# Mutating an antibody Fv against Ycf3

The target is photosystem I assembly protein Ycf3 from *Microcystis aeruginosa*: MAYLNRGVLYYHQQQEPDLALSDYNQAININPREAQAYANRGVLYYYRQEREKAIRDLRQAAELFRQQGDAFYEEIMKVLRELGAV

The starting Fv, with heavy and light variable domains: VH: QVQLVQSGAEVKKPGASVKVSCKASGYTFTDYSMNWVRQATGQGLEWMGGMNPKSGNTGYAQKFQGRVTMTTNTAISTAYMELSSLRSEDTAVYYCVRLSYYSSSDGTDGFFDPWGQGTLVTVSS VL: QSVLTQPPSASGTPGQRVTISCSGSSSYFRLFGVSWYQQLPGTAPKLLIYSNNKRPSGVPDRFSGSKSGTSASLAIGGLQSEDEADYYCAAPGLKGGAGGVFGGGTRLTVL

Modelled complex:
Amino acid sequence: MAYLNRGVLYYHQQQEPDLALSDYNQAININPREAQAYANRGVLYYYRQEREKAIRDLRQAAELFRQQGDAFYEEIMKVLRELGAV
Amino acid sequence: QVQLVQSGAEVKKPGASVKVSCKASGYTFTDYSMNWVRQATGQGLEWMGGMNPKSGNTGYAQKFQGRVTMTTNTAISTAYMELSSLRSEDTAVYYCVRLSYYSSSDGTDGFFDPWGQGTLVTVSS
Amino acid sequence: QSVLTQPPSASGTPGQRVTISCSGSSSYFRLFGVSWYQQLPGTAPKLLIYSNNKRPSGVPDRFSGSKSGTSASLAIGGLQSEDEADYYCAAPGLKGGAGGVFGGGTRLTVL
Repeated sequence: MAYLNRGVLYYHQQQEPDLALSDYNQAININPREAQAYANRGVLYYYRQEREKAIRDLRQAAELFRQQGDAFYEEIMKVLRELGAV
Repeated sequence: QVQLVQSGAEVKKPGASVKVSCKASGYTFTDYSMNWVRQATGQGLEWMGGMNPKSGNTGYAQKFQGRVTMTTNTAISTAYMELSSLRSEDTAVYYCVRLSYYSSSDGTDGFFDPWGQGTLVTVSS
Repeated sequence: QSVLTQPPSASGTPGQRVTISCSGSSSYFRLFGVSWYQQLPGTAPKLLIYSNNKRPSGVPDRFSGSKSGTSASLAIGGLQSEDEADYYCAAPGLKGGAGGVFGGGTRLTVL
């Protein structure tokens, strides 16, 4: 619990890419079912031209949102289709 | 303090190539992708592509695929954009721009900052 | 097609509030966020708004941004003659491009 809150605390308002990536990695390590963390890391990889890593993370986020019944699943699937990843 | 400085204006004939340079200072060059955007006179902004200096990975807009090459020399924090088989419609101001982002628990949002001063490339017979 | 659509022009008089719209894909707007750029004649674009509604240092608070569903808006309150410029929204590209699809731009005239 405290460790998860610490990860979320450092997460906020990061403009340094390596620090942001480290925070997302930490959030996923603490909770591997945190769908939003995969989506966020996927987007970061996308901006950094890491297409394969971005798609892998976005697919994982979509599956977790689907399992949670979260409508964001459909929005991520639209992006994956536009990327040719489904 | 963060600054992108581009090479000077170029005049080219149709069929030639142009290579524009962009020297970065004031930040860790390899941490951010470098992007190129062009603007023909009186027209809008057109994204051409981006490159991750750390990995060498590129993503090009489909319109420029096969004609554009984006490279870097990380030792001197300099990005390059080369456009080949130039036509008159390639006459434009070419900008380098850093892709920055704001990351939080709610998302990672990208934005272009800073911009280089622009390089006019004129293609005329 | 996930093209960002802006009105080609807008106008107002000094002191008025003007709103410029940017229509696009809700999935991209939710996933990636929207940024806005001001381009004064003869100059490079300048970041005006990032992350939908955030202002970088030096941008007056009369500039504000918002996002809802498939639409984003830039609002300029207390319009001044120096605000006459072209304004672009941007979000990540849908076809092969990380980092960039720009709207067509809106030319703001201050009457």

The site is largely helical. The heavy chain meets target Tyr24, Asn40 and the stretches Gln15–Asp18 and Tyr47–Glu50, while the light chain reaches from Val43 and Tyr46 to Phe72 and Val79. Numbering is sequential along each chain, and residues without a chain label belong to the target.

All structures and binding effects here are computed; nothing is measured. Each mutant is built from, and compared with, the incumbent, the best design so far.

## Heavy-chain CDR-H1 and other contact loops

What does heavy-chain Asp31→Ser do?

Prediction: It is expected to help and becomes the incumbent. The aspartate touches Pro17 but lies near acidic Glu16 and Asp18. Serine hydrogen-bonds to Asp18 and, through its backbone, to Arg48. Trading repulsion for hydrogen bonds probably explains the gain.

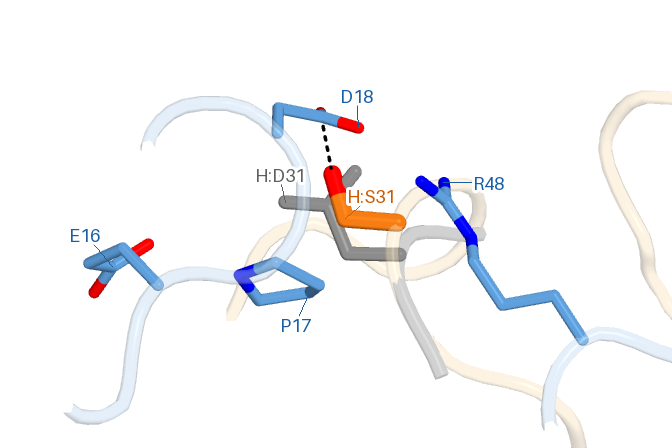
Heavy-chain Asp31→Ser, old side chain gray and new orange, with target Glu16, Pro17, Asp18 and Arg48 in blue. Throughout, dashed lines are the polar contacts of just the one model drawn; a bond that most other predictions lack is treated as absent in the text.

How does heavy-chain Tyr32→Asp + Gly50→Ala + Gly59→His + light-chain Tyr50→Phe fare?

Prediction: The calculation disfavors it. The CDR-H1 tyrosine rests on Pro17 and bonds to the Gln15 backbone, whereas aspartate finds no lasting partner. Alanine gains packing on Gln49 and histidine on Tyr46, but the pose shifts and heavy-chain Ser31 loses both hydrogen bonds. No single mutation can be blamed.

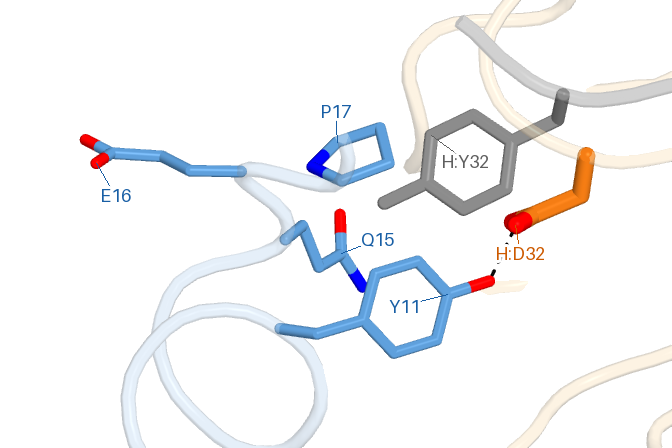
Heavy-chain Tyr32→Asp with target Tyr11, Gln15, Glu16 and Pro17.

What about heavy-chain Ser31→Asp + Tyr32→Ile + Asn57→Gln + light-chain Tyr28→Asn?

Prediction: This mutant is predicted to bind far more weakly. The heavy-chain positions give up hydrogen bonds to Asp18, Arg48, Gln15 and Glu50, losses that probably add up. The light-chain position has no stable contact either way.

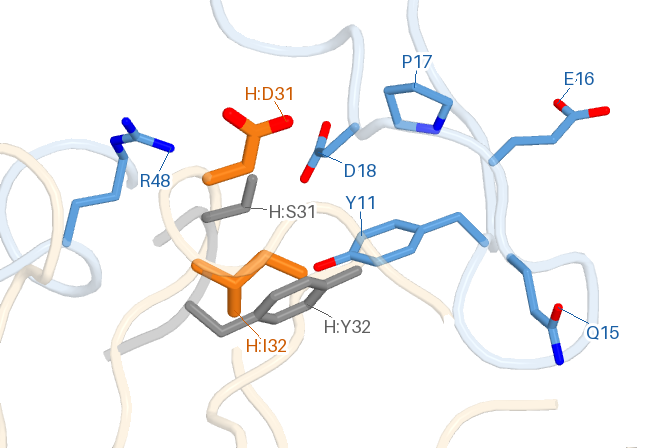
Heavy-chain Ser31→Asp + Tyr32→Ile with target Gln15, Pro17, Asp18 and Arg48.

What follows from heavy-chain Ser31→Asp + Thr108→Asp + light-chain Arg30→Asn + Gly93→Tyr?

Prediction: The modelled interface deteriorates sharply. An acid again sits near Asp18. In CDR-H3, aspartate keeps threonine's bond to Tyr24 but loses its packing against Val43 and Leu44. Charge probably suits these nonpolar residues poorly, though its cost is not isolated.

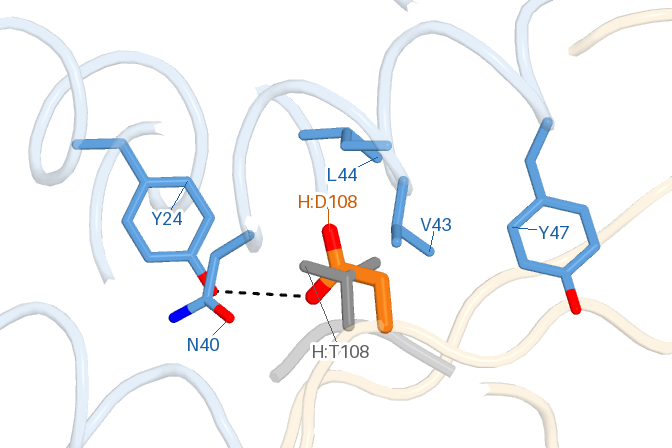
Heavy-chain Thr108→Asp with target Tyr24, Val43 and Leu44.

## Light-chain CDR-L1

What is the effect of light-chain Leu31→Glu?

Prediction: It is expected to hurt. Leucine nestles against Val43, Phe72 and Val79, while glutamate only grazes Phe72. A carboxylate is costly to strip of water, and this hydrophobic patch apparently offers nothing in return.

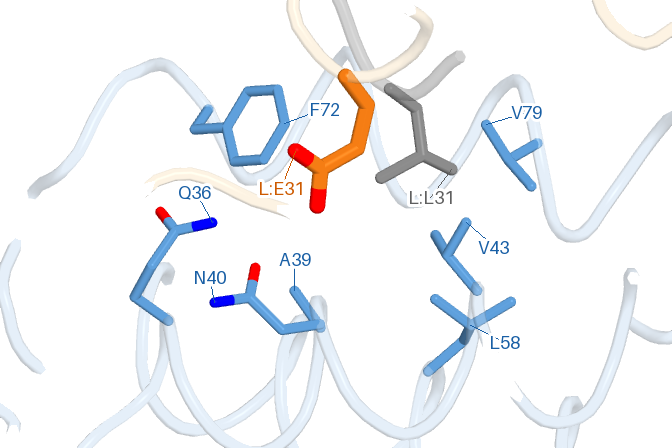
Light-chain Leu31→Glu with target Val43, Phe72 and Val79.

## The heavy-chain loops

How does heavy-chain Ser31→Thr + Ser55→Lys compare?

Prediction: The pair is predicted to impair binding. Threonine leans on Pro17 without serine's bonds to Asp18 and Arg48. The CDR-H2 lysine forms a salt bridge with Glu50 but approaches Lys53, and heavy-chain Asn52 and Asn57 lose their bonds to Glu50. One salt bridge seems not to repay these costs.

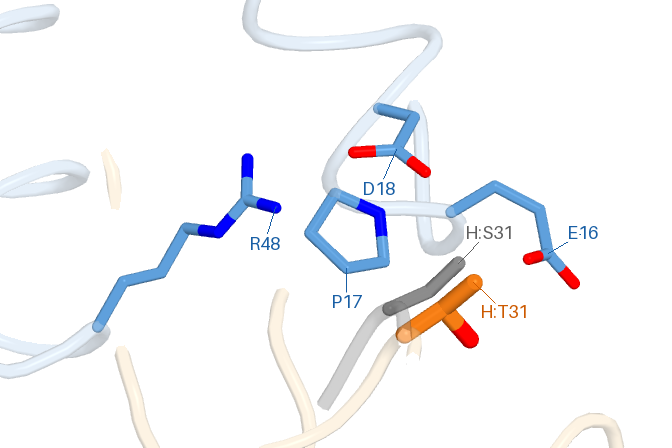
Heavy-chain Ser31→Thr with target Pro17, Asp18 and Arg48.

What does heavy-chain Ser31→Asp + Gly107→Ser do?

Prediction: Weaker binding is expected. Heavy-chain position 107 keeps its backbone bond to Tyr24, while the aspartate exchanges hydrogen bonds for like charges at Glu16 and Asp18. Since the reverse mutation is favored alone, aspartate is the likelier cause.

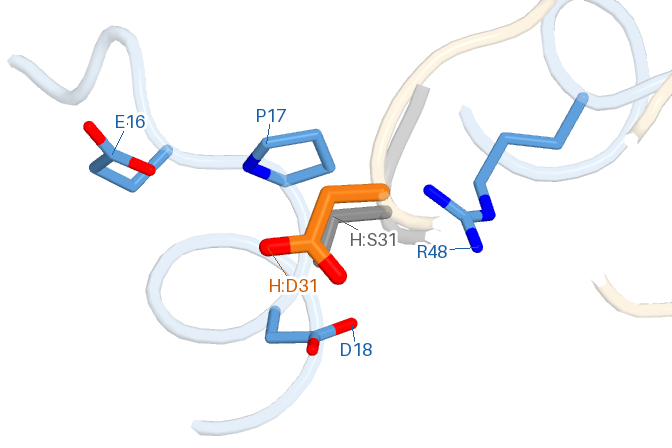
Heavy-chain Ser31→Asp with target Glu16, Pro17, Asp18 and Arg48.

## Around target Tyr46, Tyr47 and Phe72

What comes of heavy-chain Leu99→Ile + light-chain Gly99→Leu?

Prediction: The modelled interface improves, and both mutations join the incumbent. Isoleucine preserves the CDR-H3 contact with Tyr47. In CDR-L3, glycine scarcely reaches Tyr46, whereas leucine lies against both Tyr46 and Tyr47. Covering these rings plausibly outweighs two backbone hydrogen bonds lost nearby, although neither mutation is tested alone.

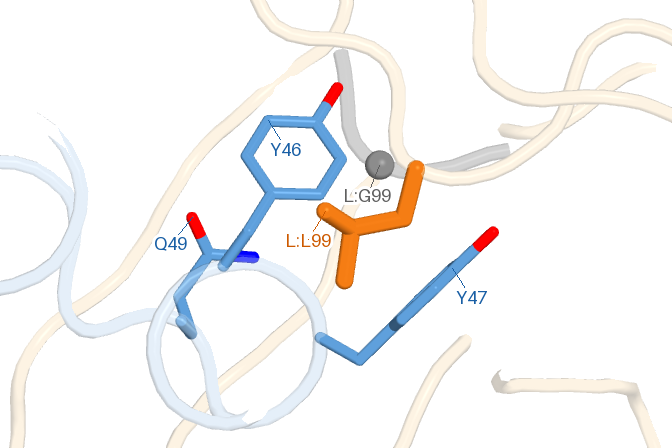
Light-chain Gly99→Leu with target Tyr46, Tyr47 and Gln49.

How does light-chain Arg30→Leu fare?

Prediction: Computed binding is about the same, so the incumbent stays. This CDR-L1 arginine touches Phe72 and Glu75 and makes a backbone bond to the latter. Leucine retains only the Glu75 packing, suggesting that the positive charge contributes little.

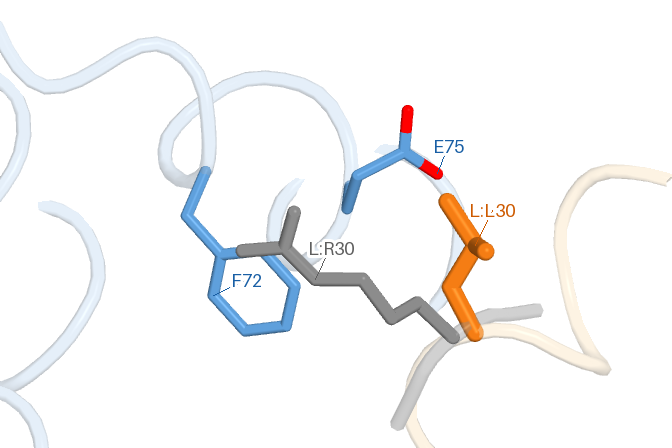
Light-chain Arg30→Leu with target Phe72 and Glu75.

What about light-chain Leu99→Met?

Prediction: The calculation is largely indifferent, and leucine is kept. Methionine covers the same two tyrosines and also reaches Gln49. Either nonpolar side chain seems sufficient.

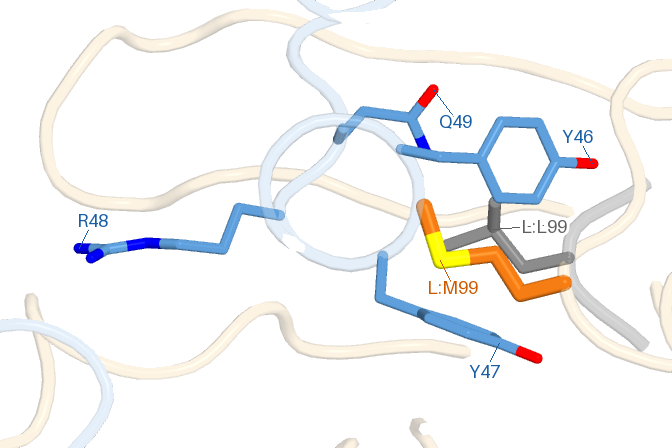
Light-chain Leu99→Met with target Tyr46, Tyr47 and Gln49.

## Heavy-chain CDR-H2 and target Glu50

What is the effect of heavy-chain Asn57→Phe + Gly110→Ala?

Prediction: It is disfavored by the calculation. Phenylalanine replaces a hydrogen bond to Glu50 with packing on Gln49 and Glu50, and the CDR-H3 alanine settles against Tyr47. Heavy-chain Ser33 and Asn52 lose bonds to Tyr47 and Glu50, respectively. Added bulk at either position may disturb these neighbours.

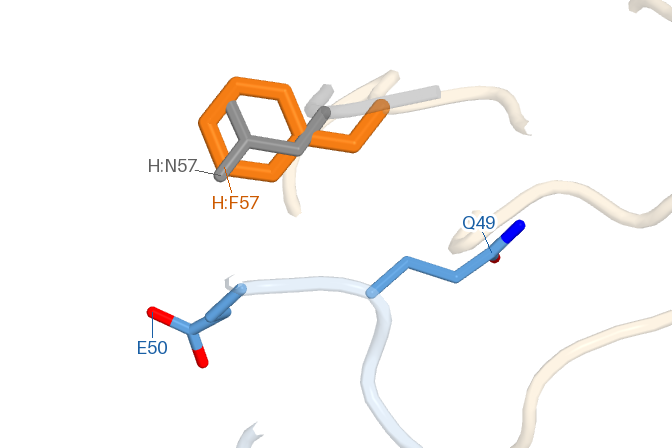
Heavy-chain Asn57→Phe with target Gln49 and Glu50.

What does heavy-chain Ser55→Tyr do?

Prediction: Little change is expected, and serine stays. Tyrosine lies against Glu50, while hydrogen bonds to that residue from heavy-chain positions 52, 55 and 57 disappear. New packing, including some on Gln49, may compensate.

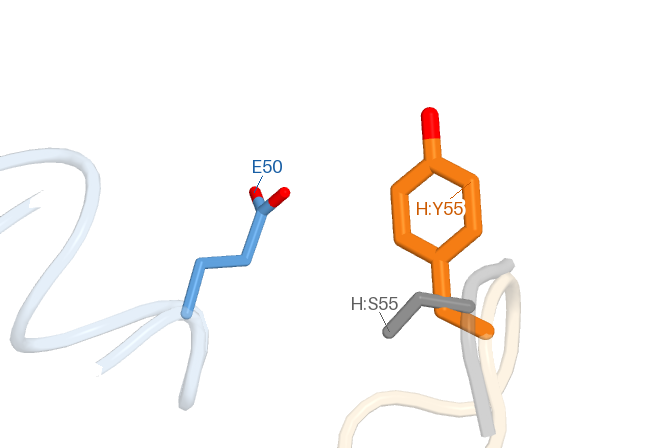
Heavy-chain Ser55→Tyr with target Glu50.

## Heavy-chain CDR-H3 and surrounding loops

How does heavy-chain Ser33→Thr + Tyr101→Ile + Ser105→Glu + light-chain Phe29→Asn compare?

Prediction: This mutant is predicted to bind more tightly and takes over as incumbent. Threonine keeps serine's contacts with Tyr47 and Arg48. Isoleucine holds Pro17, Leu44 and Tyr47 but releases Arg48, glutamate adds packing on Val8, and the light-chain position remains peripheral. Heavy-chain Asp109 gains a bond to Tyr47. The credit cannot be divided among the four.

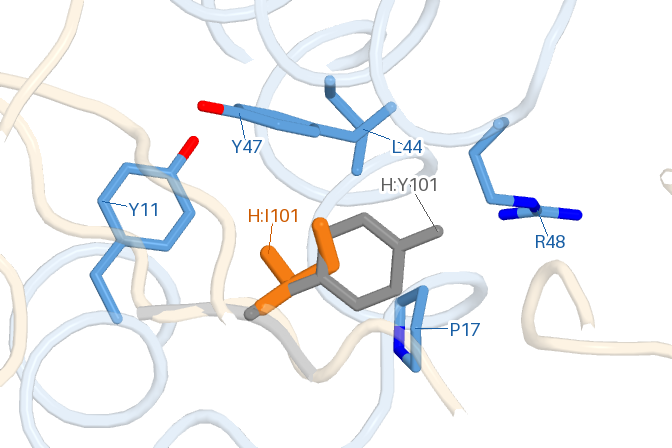
Heavy-chain Tyr101→Ile with target Pro17, Leu44, Tyr47 and Arg48.

What follows from light-chain Phe32→Arg + Gly93→Pro?

Prediction: The calculation strongly disfavors it. The mutant cannot be placed reliably, so its contacts are unknown. The incumbent's phenylalanine sits among Val43, Tyr46, Tyr47 and Val79, probably a poor setting for a charge. Proline might also strain CDR-L3 near Tyr46.

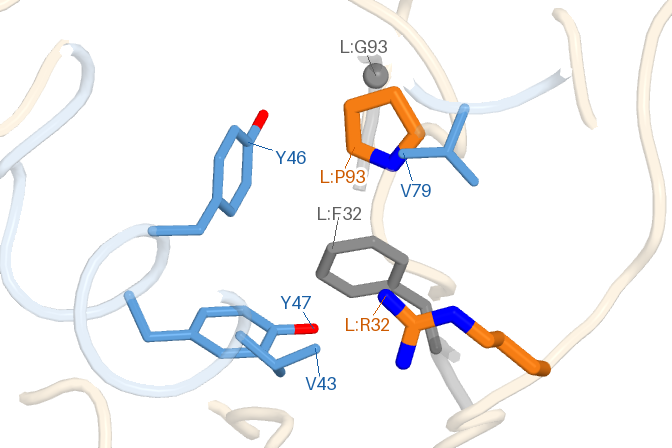
Light-chain Phe32→Arg + Gly93→Pro, laid onto the incumbent's pose, with target Val43, Tyr46, Tyr47 and Val79.

What comes of heavy-chain Lys54→Glu + Gly107→Asn?

Prediction: Modelled binding hardly moves, and neither mutation is kept. Glutamate turns a like-charge encounter with Arg48 into a salt bridge, while asparagine, like glycine, only brushes Tyr24 and Asn40. Light-chain Leu31 loses packing on Val43 and Leu58, which may offset the bridge.

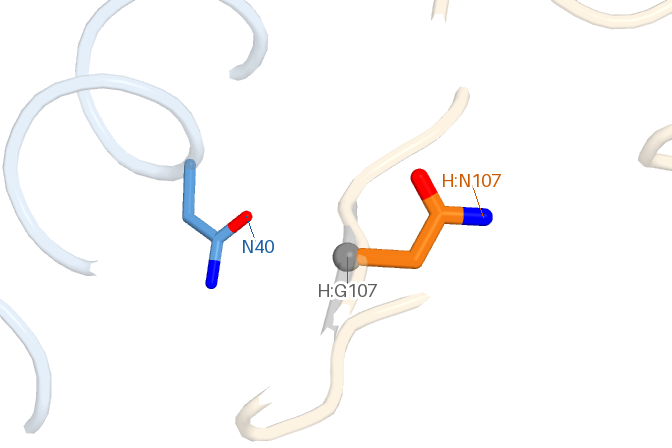
Heavy-chain Gly107→Asn with target Asn40.

How does heavy-chain Ile101→Lys fare?

Prediction: It is expected to hurt greatly. Of isoleucine's partners, Pro17, Leu44 and Tyr47, lysine keeps only Leu44, and heavy-chain Ser104 loses its backbone bonds to Tyr24 and Asn40. Charge in this nonpolar niche probably unsettles the loop.

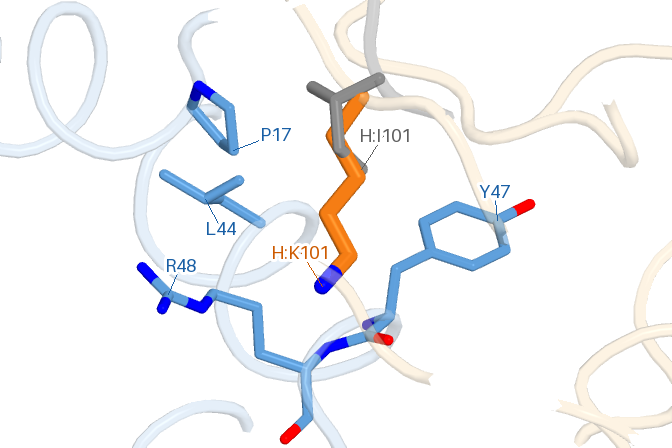
Heavy-chain Ile101→Lys with target Pro17, Leu44, Tyr47 and Arg48.

## The whole interface

The best design carries heavy-chain Asp31→Ser + Ser33→Thr + Leu99→Ile + Tyr101→Ile + Ser105→Glu and light-chain Phe29→Asn + Gly99→Leu. The calculation favors it far above the start and models its interface confidently.

Its sequence: VH: QVQLVQSGAEVKKPGASVKVSCKASGYTFTSYTMNWVRQATGQGLEWMGGMNPKSGNTGYAQKFQGRVTMTTNTAISTAYMELSSLRSEDTAVYYCVRISIYSSEDGTDGFFDPWGQGTLVTVSS VL: QSVLTQPPSASGTPGQRVTISCSGSSSYNRLFGVSWYQQLPGTAPKLLIYSNNKRPSGVPDRFSGSKSGTSASLAIGGLQSEDEADYYCAAPGLKGGALGVFGGGTRLTVL

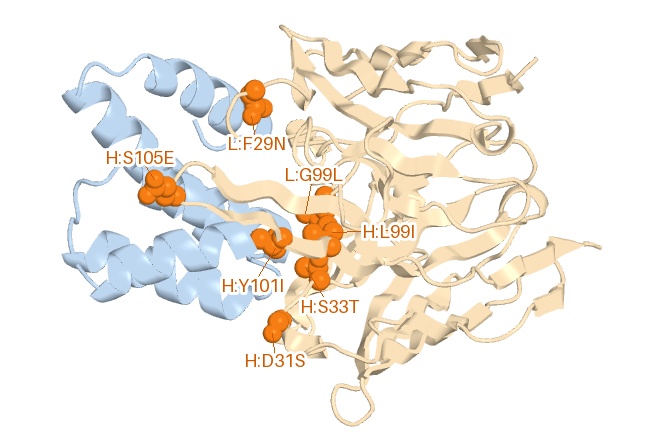
The final complex, target pale blue and binder pale orange, with side chains that differ from the start as orange spheres.

The predictions favor nonpolar cover for the target's hydrophobic surface. That means isoleucine or tyrosine at heavy-chain 101 against Pro17, Leu44 and Tyr47, light-chain Leu31 and Phe32 over Val43 and Val79, and leucine or methionine at light-chain 99 beside Tyr46.

Around this core, they favor serine at heavy-chain 31 for hydrogen bonding to Asp18. Heavy-chain Tyr32 and Thr108, which both pack and hydrogen-bond, appear worth keeping, though that evidence comes from combined mutations. Light-chain 30 and heavy-chain 54, 55 and 107 tolerate some variation.

The predictions argue against an acid facing Glu16 and Asp18, against charges in the hydrophobic core, and against counting on a new salt bridge when existing contacts are lost with it.